# Fitting a minibinder to a Spirosoma HEPN domain

A tyrosine in a surface loop is the landmark of this site on the target, a HEPN domain-containing protein from Spirosoma. The second and third helices of an 86-residue minibinder gather around its ring. All structures here are computed, and each statement about binding is a prediction from a modelled interface, with nothing measured.

Target: MKKTKEDVVAYRLQKAVTDLDTAKAMAAIQQWDGAINRLYYAAFHALTAIMLEEDIRVKSHKGVMMMLGDQYIKTNRIDGQWGKFYSHLFKSRNDSDYEDFAVFTADDVLPLLTQTEEFITVIKRLIITN

Starting binder: EKVKLTKKQLKKLKPFFKMAKNKLKKFRKKKEKEEEDEDDEDPFYTENDLMMDFKIEFVLLAKRELGLSDKEIRIVWKEFLKYLRQ

Co-folded model of the target and the binder:
Amino acid sequence: MKKTKEDVVAYRLQKAVTDLDTAKAMAAIQQWDGAINRLYYAAFHALTAIMLEEDIRVKSHKGVMMMLGDQYIKTNRIDGQWGKFYSHLFKSRNDSDYEDFAVFTADDVLPLLTQTEEFITVIKRLIITN
Amino acid sequence: EKVKLTKKQLKKLKPFFKMAKNKLKKFRKKKEKEEEDEDDEDPFYTENDLMMDFKIEFVLLAKRELGLSDKEIRIVWKEFLKYLRQ
Repeated sequence: MKKTKEDVVAYRLQKAVTDLDTAKAMAAIQQWDGAINRLYYAAFHALTAIMLEEDIRVKSHKGVMMMLGDQYIKTNRIDGQWGKFYSHLFKSRNDSDYEDFAVFTADDVLPLLTQTEEFITVIKRLIITN
Repeated sequence: EKVKLTKKQLKKLKPFFKMAKNKLKKFRKKKEKEEEDEDDEDPFYTENDLMMDFKIEFVLLAKRELGLSDKEIRIVWKEFLKYLRQ
């Protein structure tokens, strides 16, 4: 079974939606560390989907963040607020350790749930109009 | 400190932890022999990422399906980490 580029893009977008749903499920049981981890991966998979669609090669998590800036924010395709949003999630993932619990709080996570859902919508719209 | 798990809870948790240990062992062997994997959707996926994925799956199982408290979840997770070191 061979994967096409279109298949992989669609899979990554579905992964973004699934990760967002998992984040909501974790938030509903007040597991804030898991929720923010899933929000990072939701945003990450959305970005790697559009980057693959546009043949942008990335080799690291930091590379994805740099390409968001260089290819989307500097070109005014995505508003600059989303750079700050993604950097925040990136830092939160890097600060996470699977041995720790209760690093993050409801106040850290709840605004990011709404923002991540909106970000995925922004990315999906860019893919459709590309 | 220990958690007394019911037979029903153990029936769900033991297969999960056995599966997680097997996946970690395979992941480590792949990284040890390590060549590039051009089909890897996340080629920069680390052992920490894998362990976080296990933790998230465990917490959902333990809290929503099995009714463990947050304290019990922490204790059981730490016992699993000890199990992995064997």

That tyrosine is the target's Tyr98. Edited positions always belong to the binder, and the partners they touch to the target. Each trial is compared with the reference, the best design so far.

## 1. Positions 41, 60 and 63

Glutamate 41 goes to valine, leucine 60 to asparagine and lysine 63 to glutamate. Glu41 pairs with target Lys3 and touches Tyr11, Leu60 covers Ala25 and Met26, and Lys63 lies against Ile29, hydrogen-bonding to its backbone. The variant is predicted to bind far worse. It cannot be placed reliably, so blame is uncertain, though asparagine and glutamate probably suit that nonpolar patch poorly.

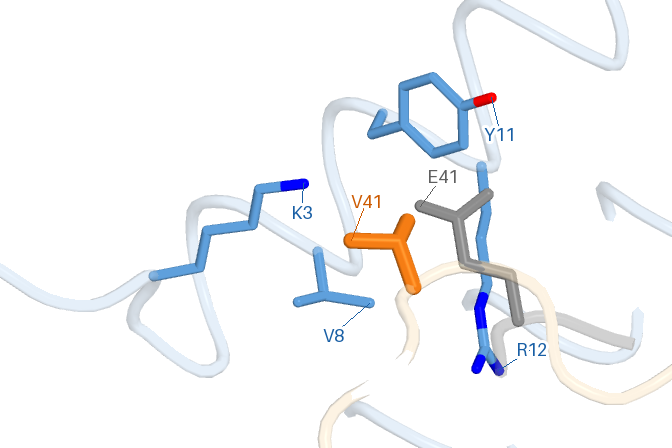
Glutamate 41 to valine, with the old side chain gray, the new one orange, and target Lys3, Val8, Tyr11 and Arg12 blue. The close-ups each come from a single predicted structure, whose polar contacts are dashed; the text follows the consensus of the predictions, so the two can differ.

## 2. Positions 63, 81 and 85

This trial changes lysine 63 to methionine beside target Ile29, leucine 81 to alanine and arginine 85 to leucine. Leu81 rests on Tyr98 and Glu99, and Arg85 makes a salt bridge with Glu99. Predicted binding is worse. Met63 still touches Ile29, but Ala81 and Leu85 lose their partners. Binder Asn48, Met51 and Met52 also leave Tyr98, suggesting that Leu81 helps seat that ring.

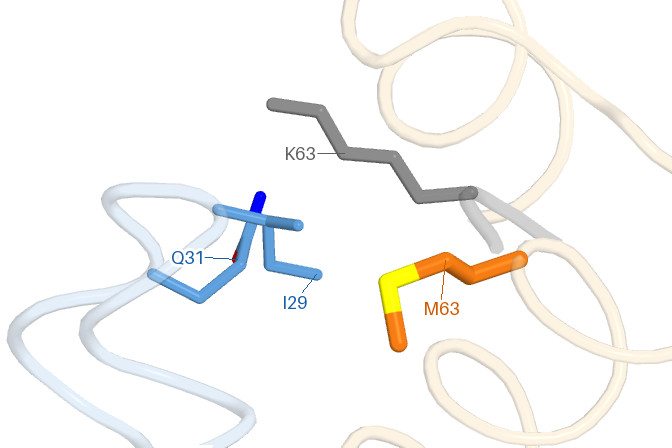
Lysine 63 to methionine, beside target Ile29 and Gln31.

## 3. Positions 41, 70 and 85

The edits are glutamate 41 to aspartate, aspartate 70 to asparagine and arginine 85 to lysine. The old residues engage target Lys3 and Tyr11, Gln31, and Glu99, respectively. This design is predicted to bind better and becomes the reference.

Asn70 keeps the Gln31 hydrogen bond and adds one to the Ile29 backbone, while binder Lys63 loses its own. Asp41 only grazes Lys3 and Arg12, and Lys85 has no lasting partner. An amide can donate to a carbonyl where a carboxylate cannot, which may explain the gain, but that edit is not isolated.

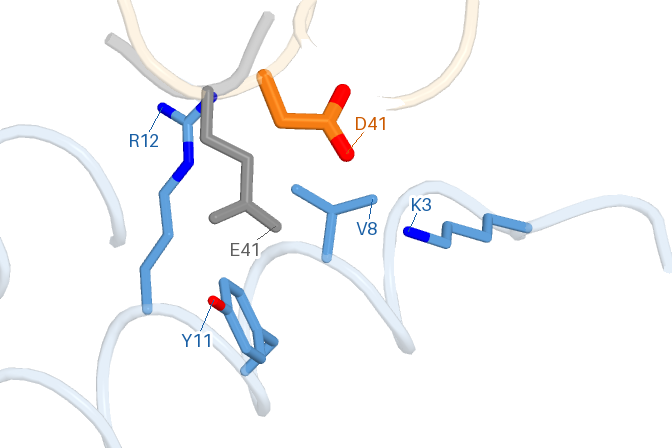
Glutamate 41 to aspartate, with target Lys3, Tyr11 and Arg12.

## 4. Position 55

Lysine 55 goes to phenylalanine. The lysine runs along target Tyr98 and Phe101 and hydrogen-bonds to the backbone of Tyr98 and Asp100. Binding is predicted to be far worse. Phe55 meets Met26 and Phe101, and binder Ile73 loses Phe101. The likely cost is the backbone bonding, which a phenyl ring cannot supply.

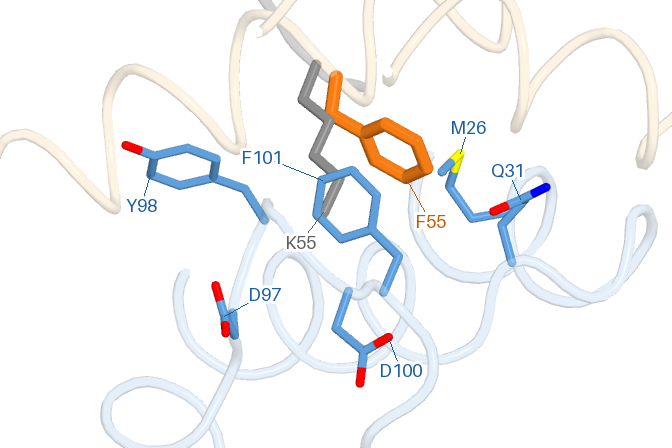
Lysine 55 to phenylalanine, among target Met26, Tyr98, Asp100 and Phe101.

## 5. Position 43

Changing proline 43 to tyrosine alters a loop residue with no regular target partner. Predicted binding is about the same, and the proline stays. The tyrosine merely brushes Lys59, probably burying too little surface to matter.

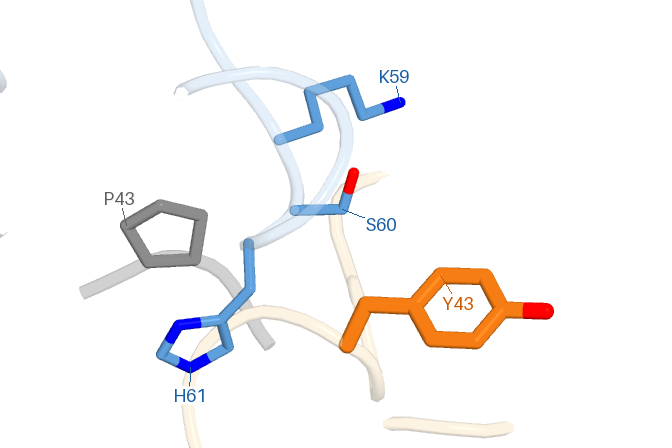
Proline 43 to tyrosine near target Lys59, Ser60 and His61, with the old binder laid onto the new pose.

## 6. Position 52

Methionine 52, lying against target Asn37 and Tyr98, goes to phenylalanine. The variant is predicted to bind about as well, leaving the reference unchanged. Phe52 keeps those partners and reaches Ser96 and Asp97. Either large hydrophobic side chain seems adequate, with no evident reward for extra reach.

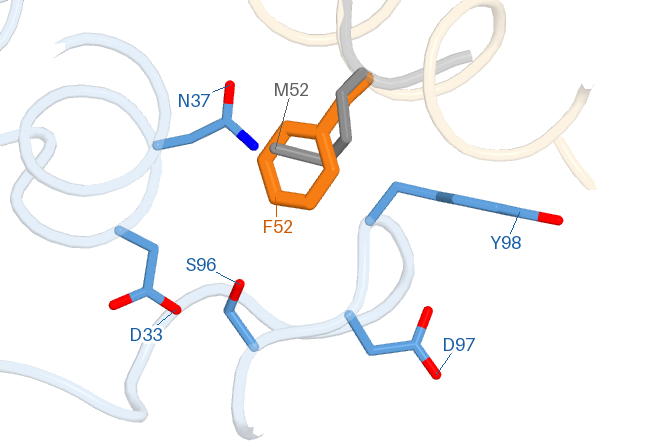
Methionine 52 to phenylalanine, with target Asn37, Ser96, Asp97 and Tyr98.

## 7. Position 81

In the third helix, leucine 81 goes to tyrosine where it touches target Tyr98 and Glu99. The result is predicted to bind far worse. Tyr81 finds no stable contact, and binder Asn48, Met51 and Met52 lose Tyr98, despite some new contacts elsewhere. The alanine variant shows the same losses, so a close fit of shape probably matters.

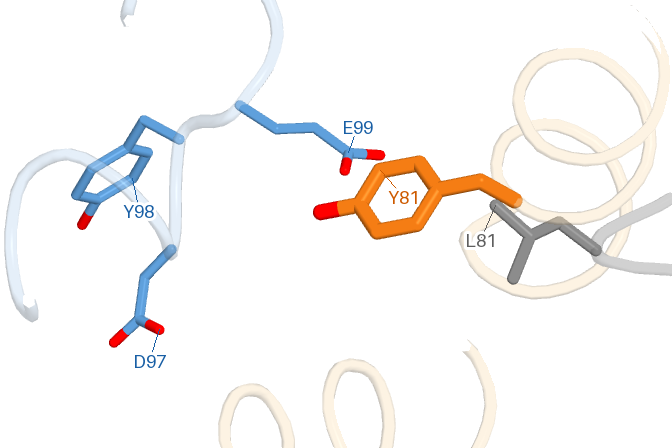
Leucine 81 to tyrosine, beside target Asp97, Tyr98 and Glu99.

## 8. Position 64

Arginine 64, which only skims target Ala25 in the reference, goes to asparagine. Predicted binding is essentially unchanged, and the edit is not kept. Asn64 grazes Ile29, while binder Leu60 picks up Ala25. This looks like the rim of the interface.

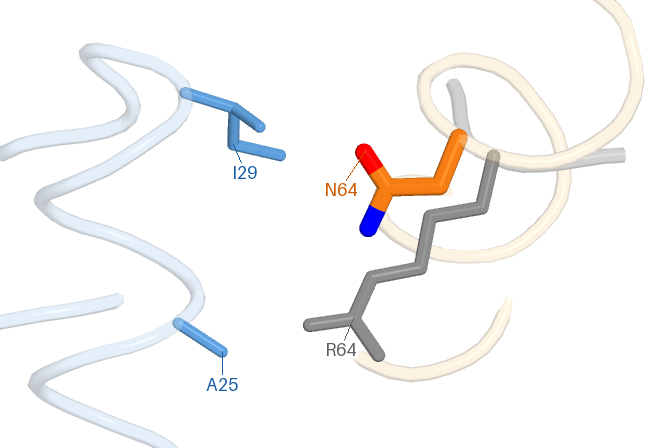
Arginine 64 to asparagine, near target Ala25 and Ile29.

## 9. Position 73

The edit is isoleucine 73 to proline, where the third helix leans on target Phe101. This design is predicted to bind far worse, and no dependable arrangement emerges. Proline lacks the backbone NH that a helix needs, so it may distort the helix as well as remove the isoleucine's packing.

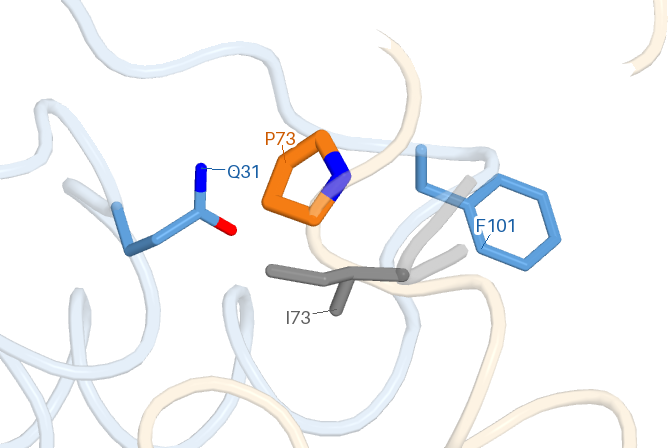
Isoleucine 73 to proline, with target Gln31 and Phe101.

## 10. Position 52

Methionine 52 goes to lysine, at its seat against target Asn37 and Tyr98. Far worse binding is predicted, with the complex too uncertain to read contacts from. Since phenylalanine is tolerated here, burying a charge is a likelier problem than size.

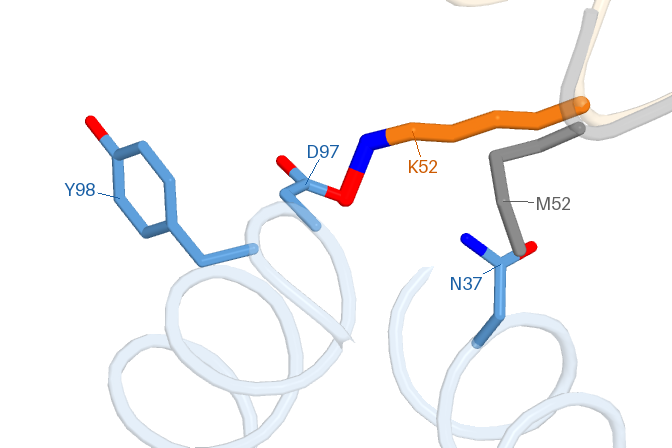
Methionine 52 to lysine, with target Asn37, Asp97 and Tyr98.

## 11. Position 48

Early in the second helix, asparagine 48, which touches target Tyr98, goes to lysine. The variant is predicted to bind better and is carried forward as the reference. Lys48 lies along Asp97 and Tyr98 and hydrogen-bonds to the Ser96 backbone, while binder Phe44 gains target Val64. The longer chain apparently works like binder Lys55, packing with its stem and bonding with its tip.

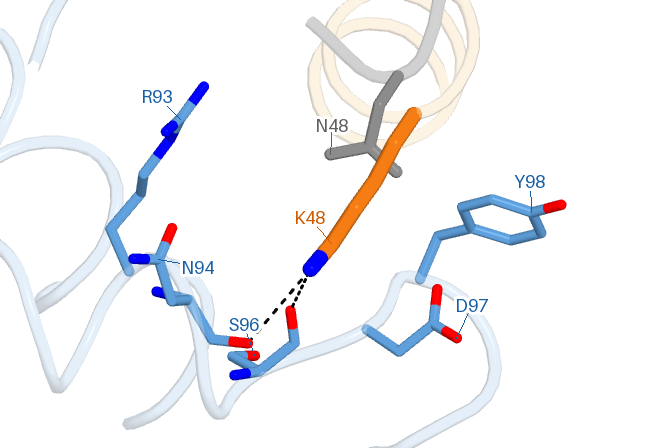
Asparagine 48 to lysine, beside target Ser96, Asp97 and Tyr98.

## 12. Position 59

Valine 59, nestled against target Met26 and Gln31, goes to glutamine. Binding is predicted to be far worse. Gln59 keeps those partners and even hydrogen-bonds to Gln31, but the binder shifts, and its Met51 and Met52 come off Tyr98. The longer polar side chain probably fits only by unseating the helix.

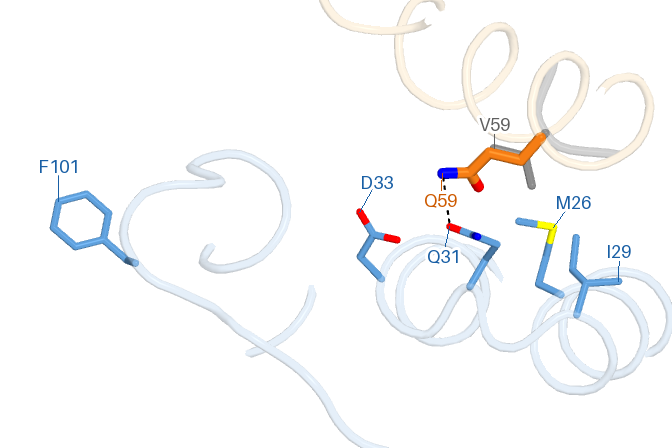
Valine 59 to glutamine, among target Met26, Ile29, Gln31 and Phe101.

## 13. Position 60

Here leucine 60, in contact with target Met26, goes to phenylalanine. The design is predicted to bind worse. The ring spreads over Thr22, Ala25, Met26 and Ile29, yet binder Lys48 loses Tyr98, and binder Phe44 loses Val64 and its backbone hydrogen bond to His61. Added bulk at this end may loosen the other.

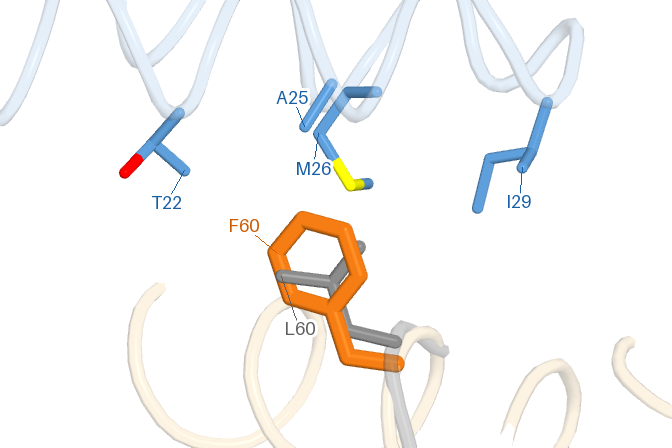
Leucine 60 to phenylalanine, with target Thr22, Ala25, Met26 and Ile29.

## 14. Positions 45, 59 and 79

This trial combines tyrosine 45 to methionine, valine 59 to glutamine and glutamate 79 to lysine. Only Val59 consistently touches the target, at Met26 and Gln31. Predicted binding is worse. Gln59 again bonds to Gln31 and the binder shifts, its Lys48 leaving Tyr98. Met45 and Lys79 stay unengaged, so glutamine is the likely cause. The contacts do not clearly explain why the loss is milder than with glutamine alone.

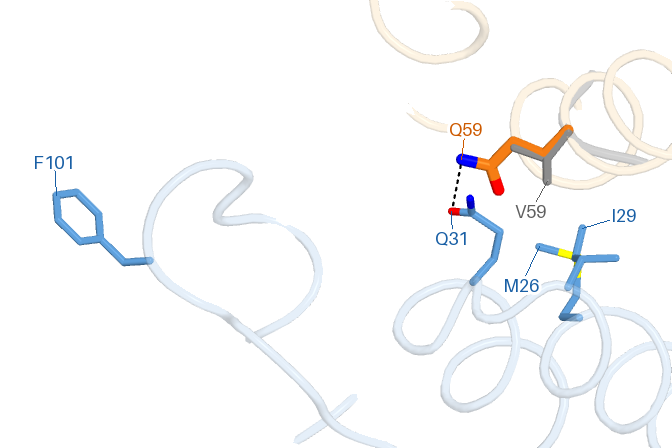
Valine 59 to glutamine, beside target Met26, Ile29, Gln31 and Phe101.

## 15. Position 74

Arginine 74, resting on target Phe101, goes to aspartate. The variant is predicted to bind worse. Asp74 still touches the ring, but binder Asn70 loses its hydrogen bond to the Ile29 backbone. A short carboxylate is probably a poorer companion for an aromatic ring than a long, positive side chain.

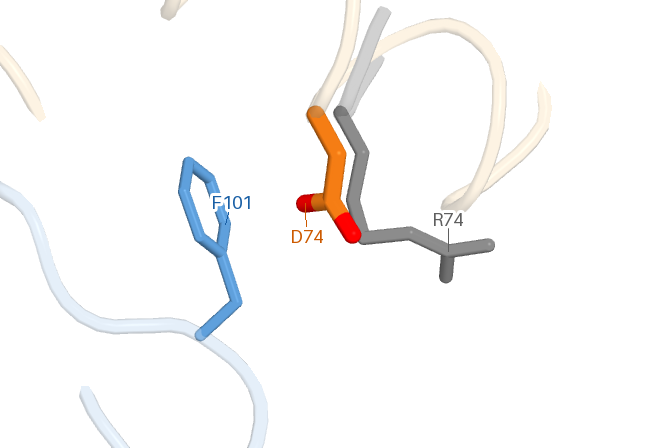
Arginine 74 to aspartate, with target Phe101.

## 16. Positions 19, 59 and 81

Methionine 19 goes to glutamate, valine 59 to glutamine and leucine 81 to isoleucine. Met19 has no regular target partner, Val59 meets Met26 and Gln31, and Leu81 meets Tyr98 and Glu99. The combination is predicted to bind far worse. Glu19 remains unengaged, Gln59 bonds to Gln31, and Ile81 loses the target loop. Glutamine is already costly alone, and isoleucine's different branching may add to that, though their shares cannot be separated.

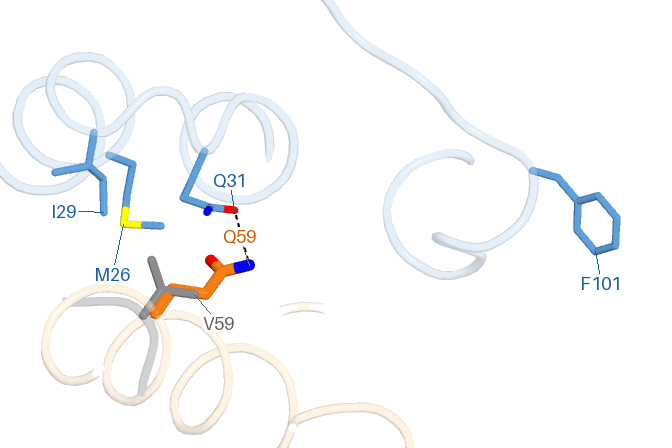
Valine 59 to glutamine, with target Met26, Ile29, Gln31 and Phe101.

## 17. Positions 42, 48 and 63

The edits are aspartate 42 to asparagine, lysine 48 to methionine and lysine 63 to glutamate. Asp42 sits against target Ser60 and bonds to the His61 and Lys62 backbone, Lys48 bonds to the Ser96 backbone, and Lys63 touches Ile29. Worse binding is predicted. Asn42 now touches only target Phe44, Met48 keeps Asp97 and Tyr98 without the Ser96 bond, and Glu63 stays on Ile29. The lost backbone bonds are a plausible cause, although no edit is isolated.

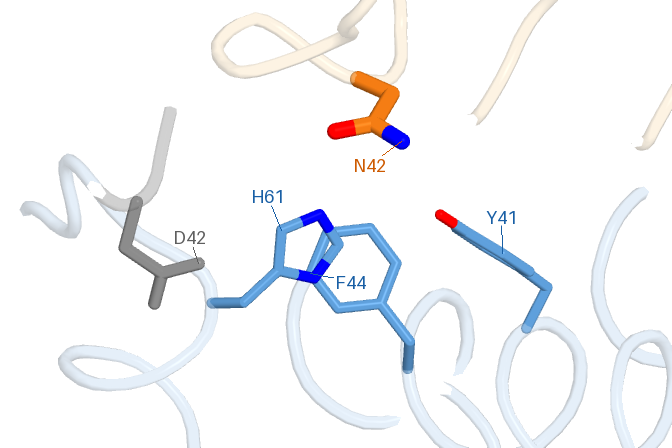
Aspartate 42 to asparagine near target Tyr41, Phe44 and His61, with the old binder laid onto the new pose.

## What this target wants

The best design is the reference from trial 11, carrying Asp41, Lys48, Asn70 and Lys85. It is predicted to bind far better than the start, with a confidently modelled interface.

Final binder: EKVKLTKKQLKKLKPFFKMAKNKLKKFRKKKEKEEEDEDDDDPFYTEKDLMMDFKIEFVLLAKRELGLSNKEIRIVWKEFLKYLKQ

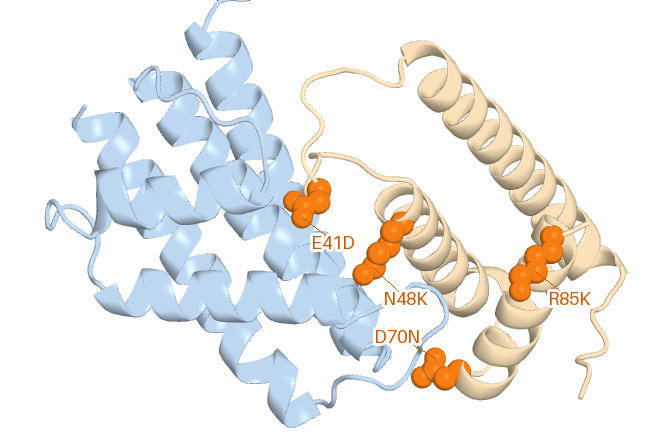
The final complex, with the target pale blue, the binder pale orange and side chains that differ from the start as orange spheres.

The predictions favor a binder that surrounds target Tyr98 with hydrophobic side chains: Met51, methionine or phenylalanine at 52, and leucine at 81. They also favor donors that reach the target's backbone, namely lysines at 48 and 55 and, less certainly, asparagine at 70. Binder Ile73 and Arg74 suit target Phe101, while compact Val59 and Leu60 suit target Met26.

Other modelled anchors are never edited alone. Binder Asp42 and Phe44 hold the region around target His61, binder Asp49 and Asp53 pair with target Arg93 and Arg38, binder Ile56 fills the space by target Gly34, and binder Trp77 bonds to the Tyr98 backbone.

The predictions argue against lysine at 52, phenylalanine at 55, proline at 73, aspartate at 74, a reshaped side chain at 81 and extra bulk at 59 or 60. They favor a new contact only when the packing around target Tyr98 survives it.